Substitutions in a minibinder against DinB

The target is damage-inducible protein DinB from Actinomycetota, possibly one domain of it: MCYTTRVTISIQHALRHLDWAEQKFFALLEAMPEQYLASHYGNPEWPVAVIAQHIVSGAGWYEFCLTGVFPEEPVVPTSSADFGTLRNDLAKRNAVLHAQADLEDELLTVSYEDDEFTVWRSILLSQAVQHSVEHRAQIACALEANGYQEIDLEELDAWAFARATGL

The starting binder has 68 residues: MSPAFRRAVANMLVAQLKRRLEQARENGSGDNSENARRMIIFQFRFDMKMFGFSKEEIRETTDRVLSS

Predicted complex (target, then binder):
């Protein structure tokens, strides 16, 4: 059997990008005039404030599936400062993802009370990135549709991340 | 959240649950389909919990959807 020491591509850069982009995005939301918190596109039950909370609850879902630790309920923002609270919550959740990315892939069994399902660690990590990207885009679109155009998603993409961090 | 806003969020999460369950039924069979169904239901309950719904509210809502 031929042994090789090839280094495979890790998801770590994608997770670093996720953390960096989320921190910048939520800082931009914190700077946003509060009149835009109720902005929505197509569904008034899902305003920007609710979607922002959902990004954090989603991160908690991936943390729970990966570690078994049940997270605290994130606030639904009612003021600019609440976006800062959510930003700090995301930092805690993202730190958990990085530790998980160093582990071998595994089909995890997630159990809670009488419920049980299985899911690959790699799928959870991939979805954690994708979920955040999708909802940040949803927020940006809702804000733009309501006249707030100060969030430029190109400033948050992987190219911007690579330039900012010397990759 | 206000009571009216809480109800609206619950309705949206229920609609999402129903769509995902229907998609899972159409796309799969056997053990993978049942596993997907369990994950979808659990994620719904988790999302309800994250919006502050009580354990009893979540159980009652879940039962209503699954029996329909």
């Amino acid at each position: 059997m031929c042994y090789t020491t090839r280094v495979t591509i890790s998801i770590q850069h994608a997770l670093r990008h996720l953390d960096w982009a989320e921190q910048k995005f939520f800082a931009l939301l914190e700077a946003m005039p509060e009149q835009y918190l109720a902005s929505h596109y197509g569904n008034p039950e899902w305003p920007v404030a609710v979607i922002a909370q959902h990004i954090v609850s989603g991160a908690g879902w991936y943390e729970f599936c990966l570690t078994g630790v049940f997270p605290e309920e994130p606030v639904v923002p009612t003021s600019s400062a609440d976006f800062g609270t959510l930003r700090n919550d995301l930092a805690k959740r993202n730190a958990v993802l990085h530790a998980q990315a160093d582990l071998e892939d595994e089909l995890l069994t997630v159990s809670y009370e009488d419920d049980e399902f299985t899911v690959w660690r790699s799928i959870l990590l991939s979805q954690a990135v994708q979920h955040s990207v999708e909802h940040r885009a949803q927020i940006a679109c809702a804000l733009e549709a309501n006249g707030y155009q100060e969030i430029d998603l190109e400033e948050l993409d992987a190219w911007a991340f690579a330039r900012a961090t010397g990759l | 959240m206000s009571p009216a806003f809480r109800r609206a969020v619950a309705n949206m999460l229920v609609a999402q649950l129903k769509r995902r369950l229907e998609q899972a039924r159409e796309n799969g069979s056997g053990d993978n389909s049942e596993n997907a169904r369990r994950m979808i239901i659990f994620q719904f309950r988790f999302d309800m919990k994250m919006f502050g719904f009580s354990k009893e509210e979540i159980r009652e809502t879940t039962d209503r959807v699954l029996s329909s």

The site combines target helix residues (V50, W61, F64), loops (E45, W46, F70, P71) and the stretch from Y112 to T118. Binder helix 2 (positions 35 to 51 here) supplies most contacts, while helix 1 lies against target E45, W46 and V50.

Structures and outcomes are computed rather than measured, with each change judged by a structure predictor's interface score. Every round modifies the reference, the best design so far. Substituted residues are the binder's, and those they touch are the target's.

Round 1. The substitutions are R to M at position 38 and F to L at 46. R38 hydrogen-bonds to the E116 backbone, and F46 rests against G60, W61, F70 and P71. The variant is far inferior by the score, with no reliable pose. Methionine cannot supply that bond, and leucine probably covers the aromatic patch less fully.

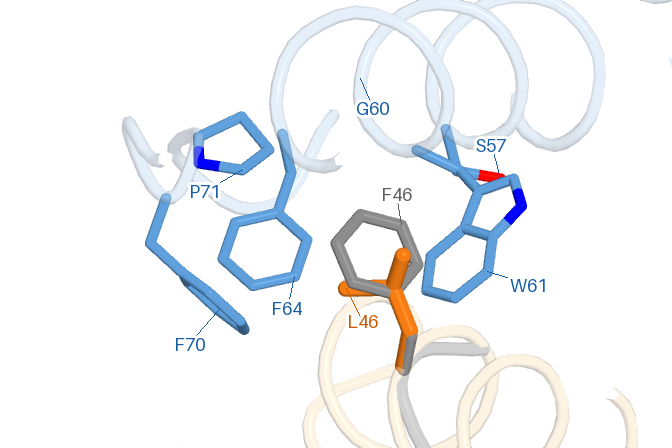
F to L at 46 (old side chain gray, new orange), overlaid on the earlier pose near target W61, F70 and P71 (blue). Throughout, dashed lines are the polar contacts of just the one model drawn; the discussion ignores those that don't recur across predictions.

Round 2. F to S at position 46 accompanies K to R at 49. Both old residues touch F70. By the score this is much inferior, and the binder's placement is uncertain. K to R keeps the charge, so losing the large ring at 46 is the likelier cause.

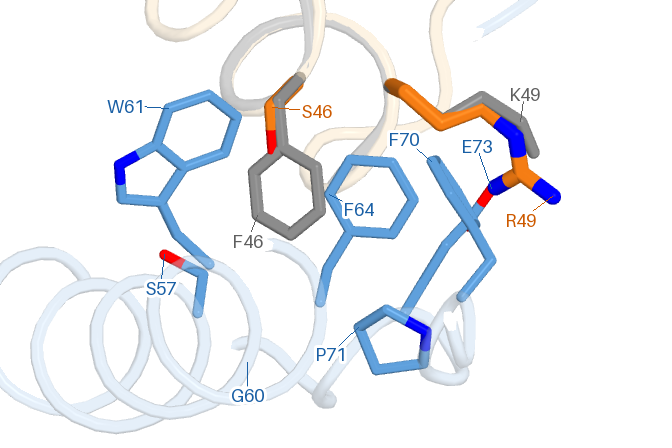
F to S at 46 and K to R at 49, overlaid on the earlier pose near target W61, F70 and E73.

Round 3. I to T at position 41 alters a residue without steady target contact, and F to I at 42 replaces a ring lying against W61, F64, Y112 and F117. The pair is superior by the score and becomes the reference. I42 gives up F64 but adds D115 and E116, while T41 stays off the interface. Binder R38 gains a salt bridge to D115, and R45 trades D115 for Y112, E113 and D114. The smaller side chain may let helix 2 settle against this stretch, though neither substitution is tested alone.

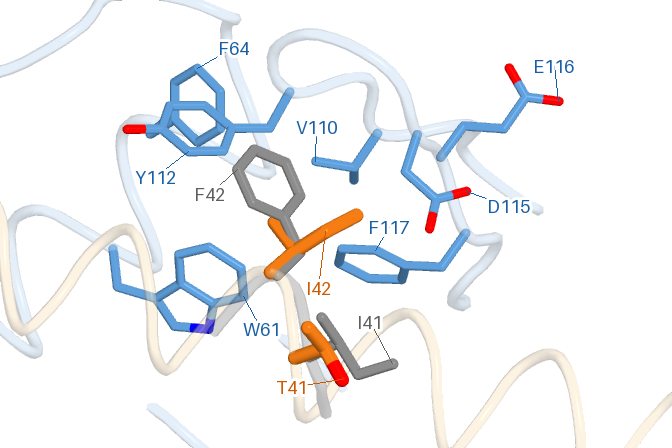
F to I at 42 and I to T at 41, with target W61, Y112 and F117.

Round 4. This round takes A to E at position 8, I to V at 42, R to P at 45 and D to Y at 47. A8 touches E45, I42 sits among W61, Y112 and F117, R45 pairs with E113 and D114, and D47 grazes H54. The result is far inferior, without a dependable pose. Proline removes the salt bridges and probably distorts helix 2, while E8 may repel E45.

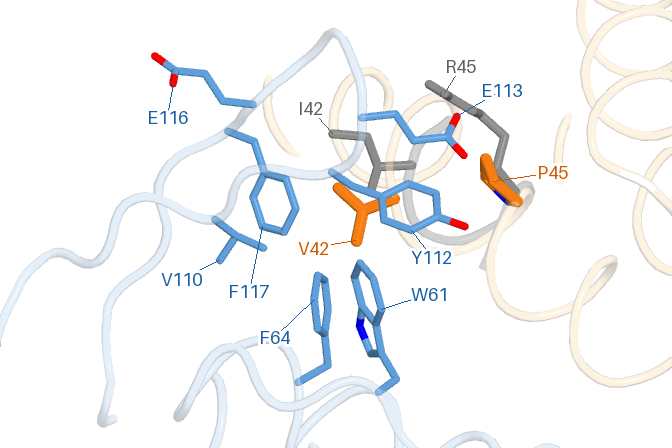
I to V at 42 and R to P at 45, overlaid on the earlier pose near target W61, Y112 and E113.

Round 5. The changes are R to Y at position 38, Q to Y at 43, R to F at 45 and K to E at 55. The arginines pair with the acidic E113 to D115 run, Q43 touches W61, and K55 brushes E113. The score rates the variant far inferior, and no clear pose emerges. Removing three positive charges beside an acidic surface plausibly hurts.

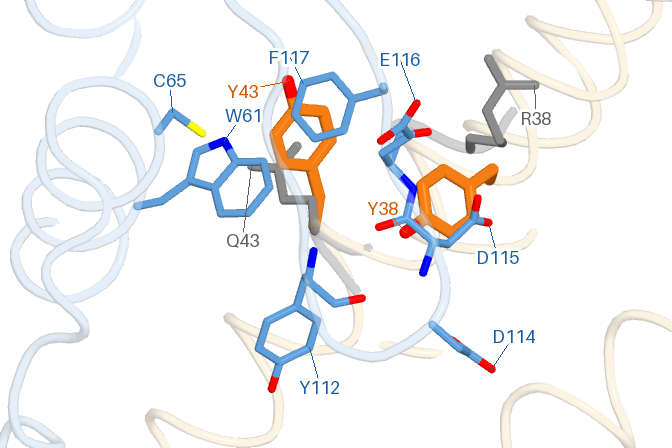
R to Y at 38 and Q to Y at 43, overlaid on the earlier pose near target W61 and D115.

Round 6. N to V at position 35 comes with M to Y at 39. Both old residues touch F117, and N35 also hydrogen-bonds to T118 and its backbone. This pair is much inferior and cannot be placed confidently. Valine's side chain cannot hydrogen-bond, and tyrosine may be too bulky beside F117.

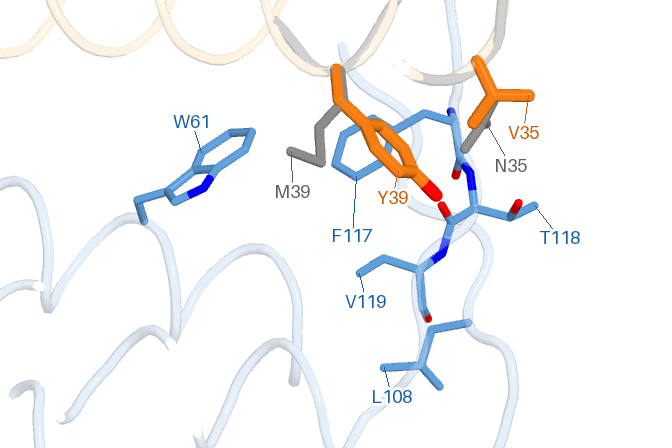
M to Y at 39 and N to V at 35, overlaid on the earlier pose near target F117 and T118.

Round 7. The variant carries N to K at position 35, Q to D at 43, F to V at 46 and M to Q at 50. N35 bonds to T118, Q43 and F46 meet W61, and M50 lies along S57, F70 and P74. It is far inferior by the score, with an uncertain pose. Reduced nonpolar surface at 46 and 50 is one likely cost.

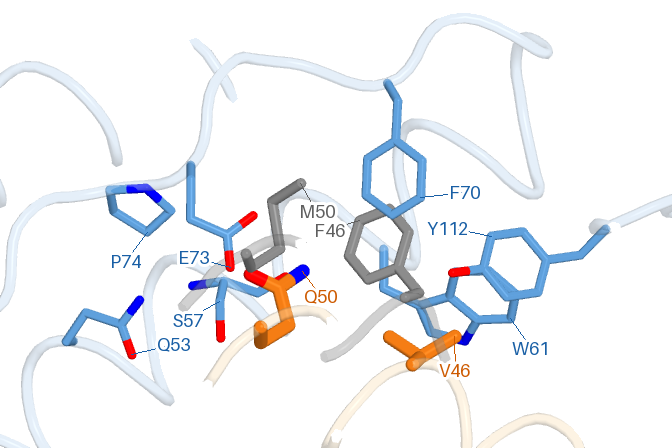
M to Q at 50 and F to V at 46, with target W61, F70 and P74.

Round 8. M to H at position 12 joins I to V at 42, Q to E at 43 and F to H at 46. M12 touches W46, and the other three touch W61. The combination proves far inferior. Those contacts survive, but V42 loses E116, and H46 loses G60, F64 and P71 while gaining Y112. Binder R45 also loses its D114 salt bridge. A smaller, polar ring seems a poor filler for this patch.

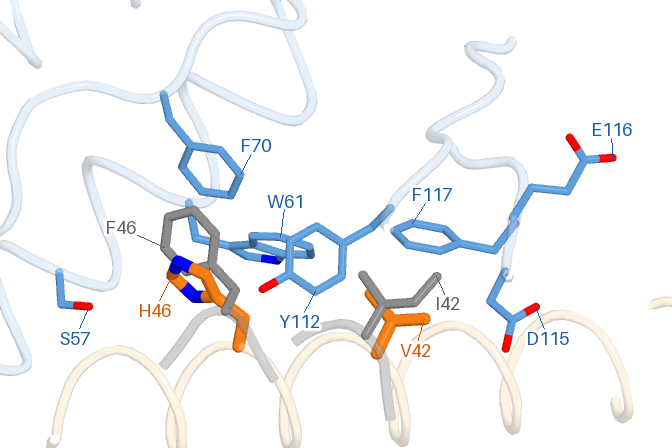
F to H at 46 and I to V at 42, with target W61, F70 and Y112.

Round 9. S to G at position 29 affects a loop residue without steady contact, and R to K at 38 affects the partner of D115 and the E116 backbone. The score finds the variant about level with the reference, which stays. K38 keeps the salt bridge but loses the backbone bond, suggesting that bond is dispensable.

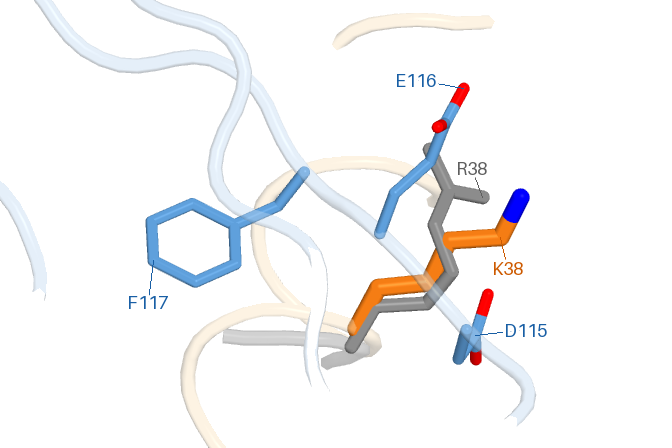
R to K at 38, with target D115, E116 and F117.

Round 10. The substitutions are R to I at position 38, F to K at 46, D to E at 47 and M to H at 50. R38 pairs with D115, D47 skims H54, and F46 and M50 cover F70 and P71. The outcome is much inferior, with no trustworthy pose. K46 would put a charge among aromatic rings, and I38 offers D115 no polar partner.

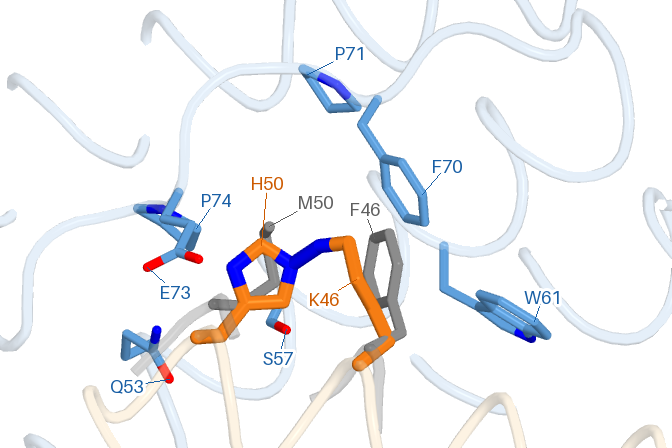
M to H at 50 and F to K at 46, with target W61, F70 and P71.

Round 11. Q to I at position 43 and F to I at 46 replace two neighbours of W61. By the score, the variant is far inferior. I43 still touches W61, but I46 loses G60, W61 and P71, meeting only F64, F70 and Y112. Hydrophobicity alone apparently cannot replace a flat ring.

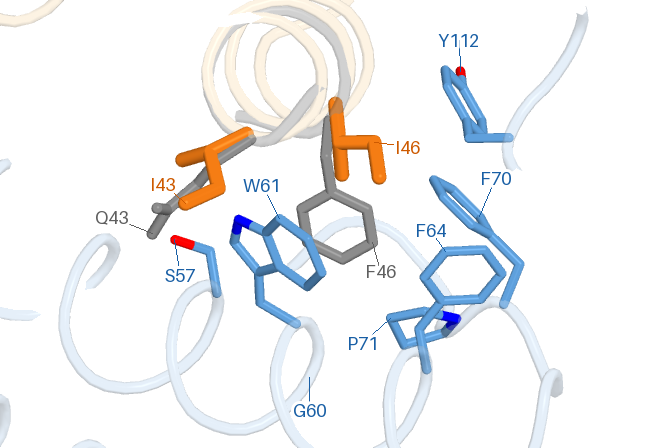
F to I at 46 and Q to I at 43, with target W61, F64 and F70.

Round 12. This round makes A to V at position 8, Q to M at 43, R to E at 45 and F to E at 51. A8 touches E45, Q43 touches W61, R45 pairs with E113 and D114, and F51 covers V50, Q53 and V76. The design comes out far inferior. V8 and M43 keep their partners, whereas binder E45 only grazes Y112 and E51 only grazes Q53. Charge reversal and lost nonpolar packing are the probable causes.

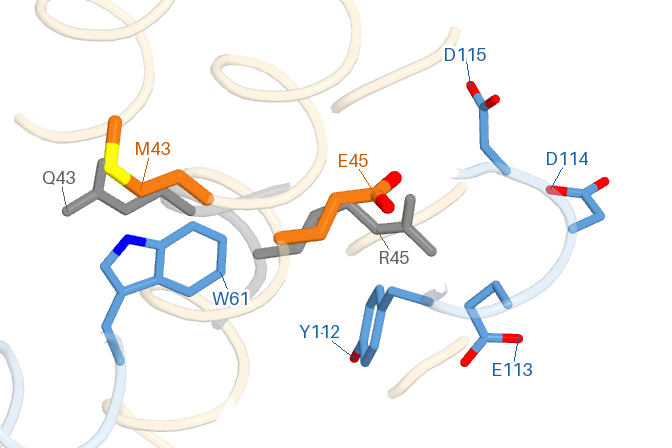
R to E at 45 and Q to M at 43, with target W61, E113 and D114.

Round 13. The changes are A to G at position 8, M to V at 12, R to S at 38 and Q to H at 43. The old residues touch E45, W46, D115 with E116, and W61, respectively. The set is superior by the score and is carried forward as the reference. G8 scarcely reaches E45, but V12 touches both E45 and W46, and binder V9 gains V50. S38 hydrogen-bonds to D115, so a salt bridge is not essential there, and H43 stays on W61. Smaller side chains may let helix 1 sit closer, although the credit cannot be divided.

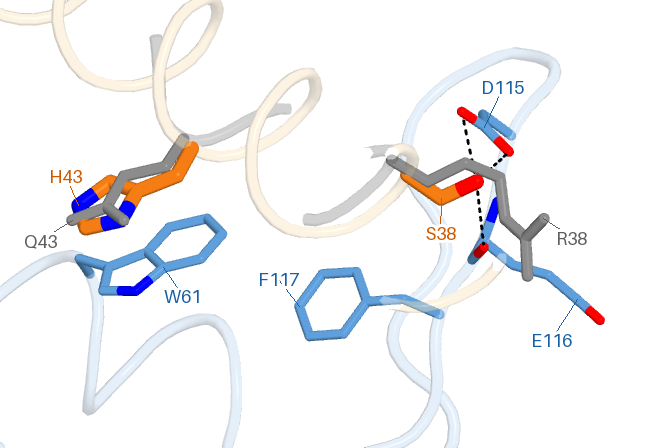
R to S at 38 and Q to H at 43, with target W61 and D115.

Round 14. M to A at position 1 accompanies G to L at 8, L to E at 13 and I to K at 42. M1 touches V76, G8 and L13 brush E45 and W46, and I42 lies among W61, Y112 and F117. The score places this far below the reference, with no settled pose. Burying lysine among those rings is probably costly, and L8 may crowd the target.

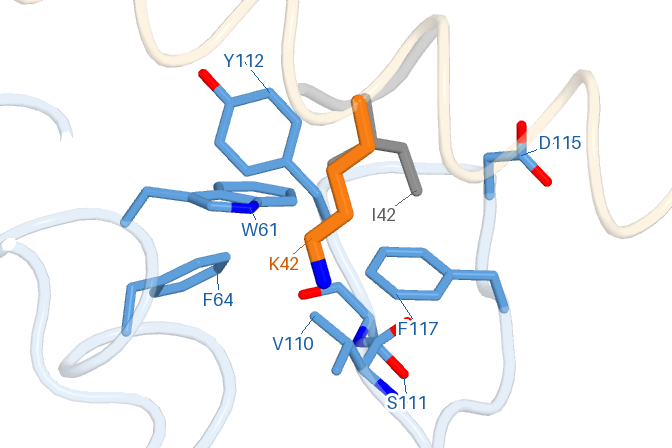
I to K at 42, overlaid on the earlier pose near target W61, Y112 and F117.

Round 15. I to E at position 42 and H to V at 43 both alter contacts with W61. The pair is much inferior and lacks a reliable pose. Glutamate at 42 would face aromatic rings and the acidic D115 and E116, a likely mismatch.

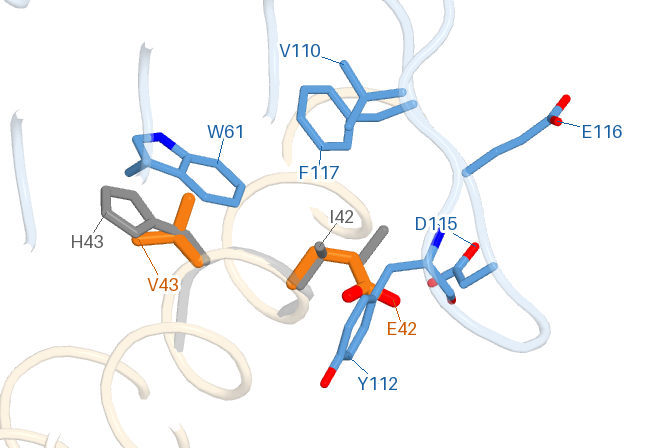
I to E at 42 and H to V at 43, overlaid on the earlier pose near target W61, D115 and E116.

Round 16. The variant has F to H at position 5, I to P at 42, F to D at 46 and D to R at 47. F5 covers P47 and V50, I42 and F46 flank W61, and D47 skims H54 and S57. It is far inferior by the score, its placement unresolved. Proline probably disrupts helix 2, and aspartate suits the aromatic patch poorly.

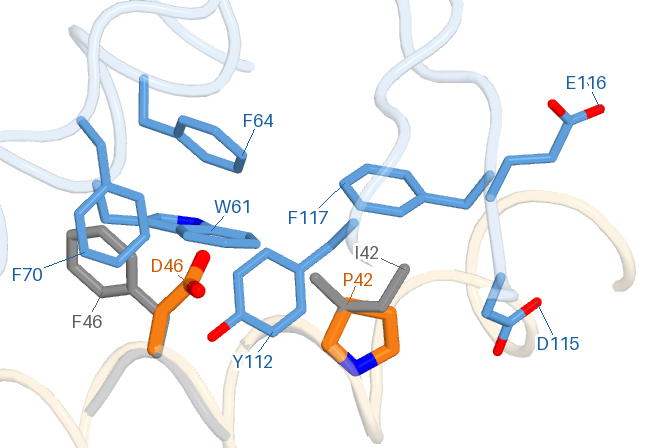
F to D at 46 and I to P at 42, overlaid on the earlier pose near target W61, F70 and Y112.

Round 17. A to E at position 4 changes a residue without steady contact, and G to S at 52 changes a loop residue grazing E73. The score is essentially unchanged, so the reference stands. S52 hydrogen-bonds to E73 while binder F5 loses P47, and these peripheral changes may offset each other.

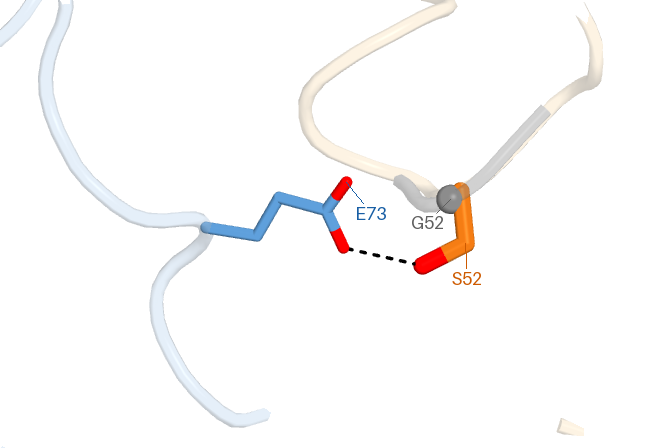
G to S at 52, with target E73.

The best design is that of round 13, which includes both round 3 substitutions. It is far superior to the start by the score, and its interface is predicted with confidence: MSPAFRRGVANVLVAQLKRRLEQARENGSGDNSENARSMITIHFRFDMKMFGFSKEEIRETTDRVLSS

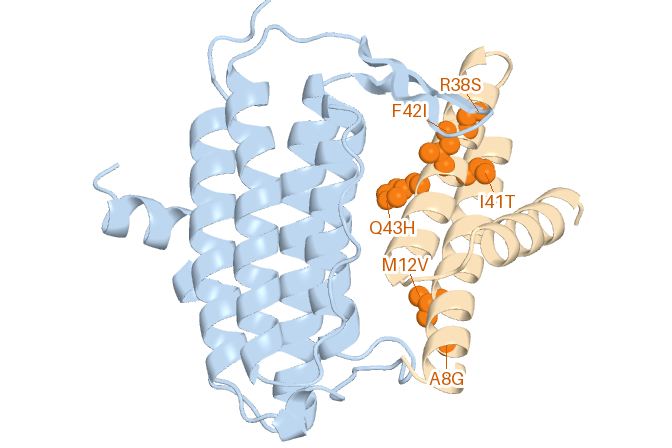
The final complex, with the target pale blue, the binder pale orange and side chains differing from the start as orange spheres.

The predictions favor a nonpolar face on binder helix 2 around target W61: isoleucine at 42, phenylalanine at 46 and 51, and methionine at 39 and 50. Every variant replacing F46 is far inferior, though each also carries other substitutions. Polar partners line the edge, with binder N35 bonding to target T118, a serine or basic residue at 38 meeting D115, and R45 pairing with E113 and D114. Histidine fits at 43. On helix 1, binder F5, V9 and V12 cover target E45 to V50, with a small residue at 8. The predictions argue against charges at 42, 46 or 51, an acid at 45, and proline within helix 2.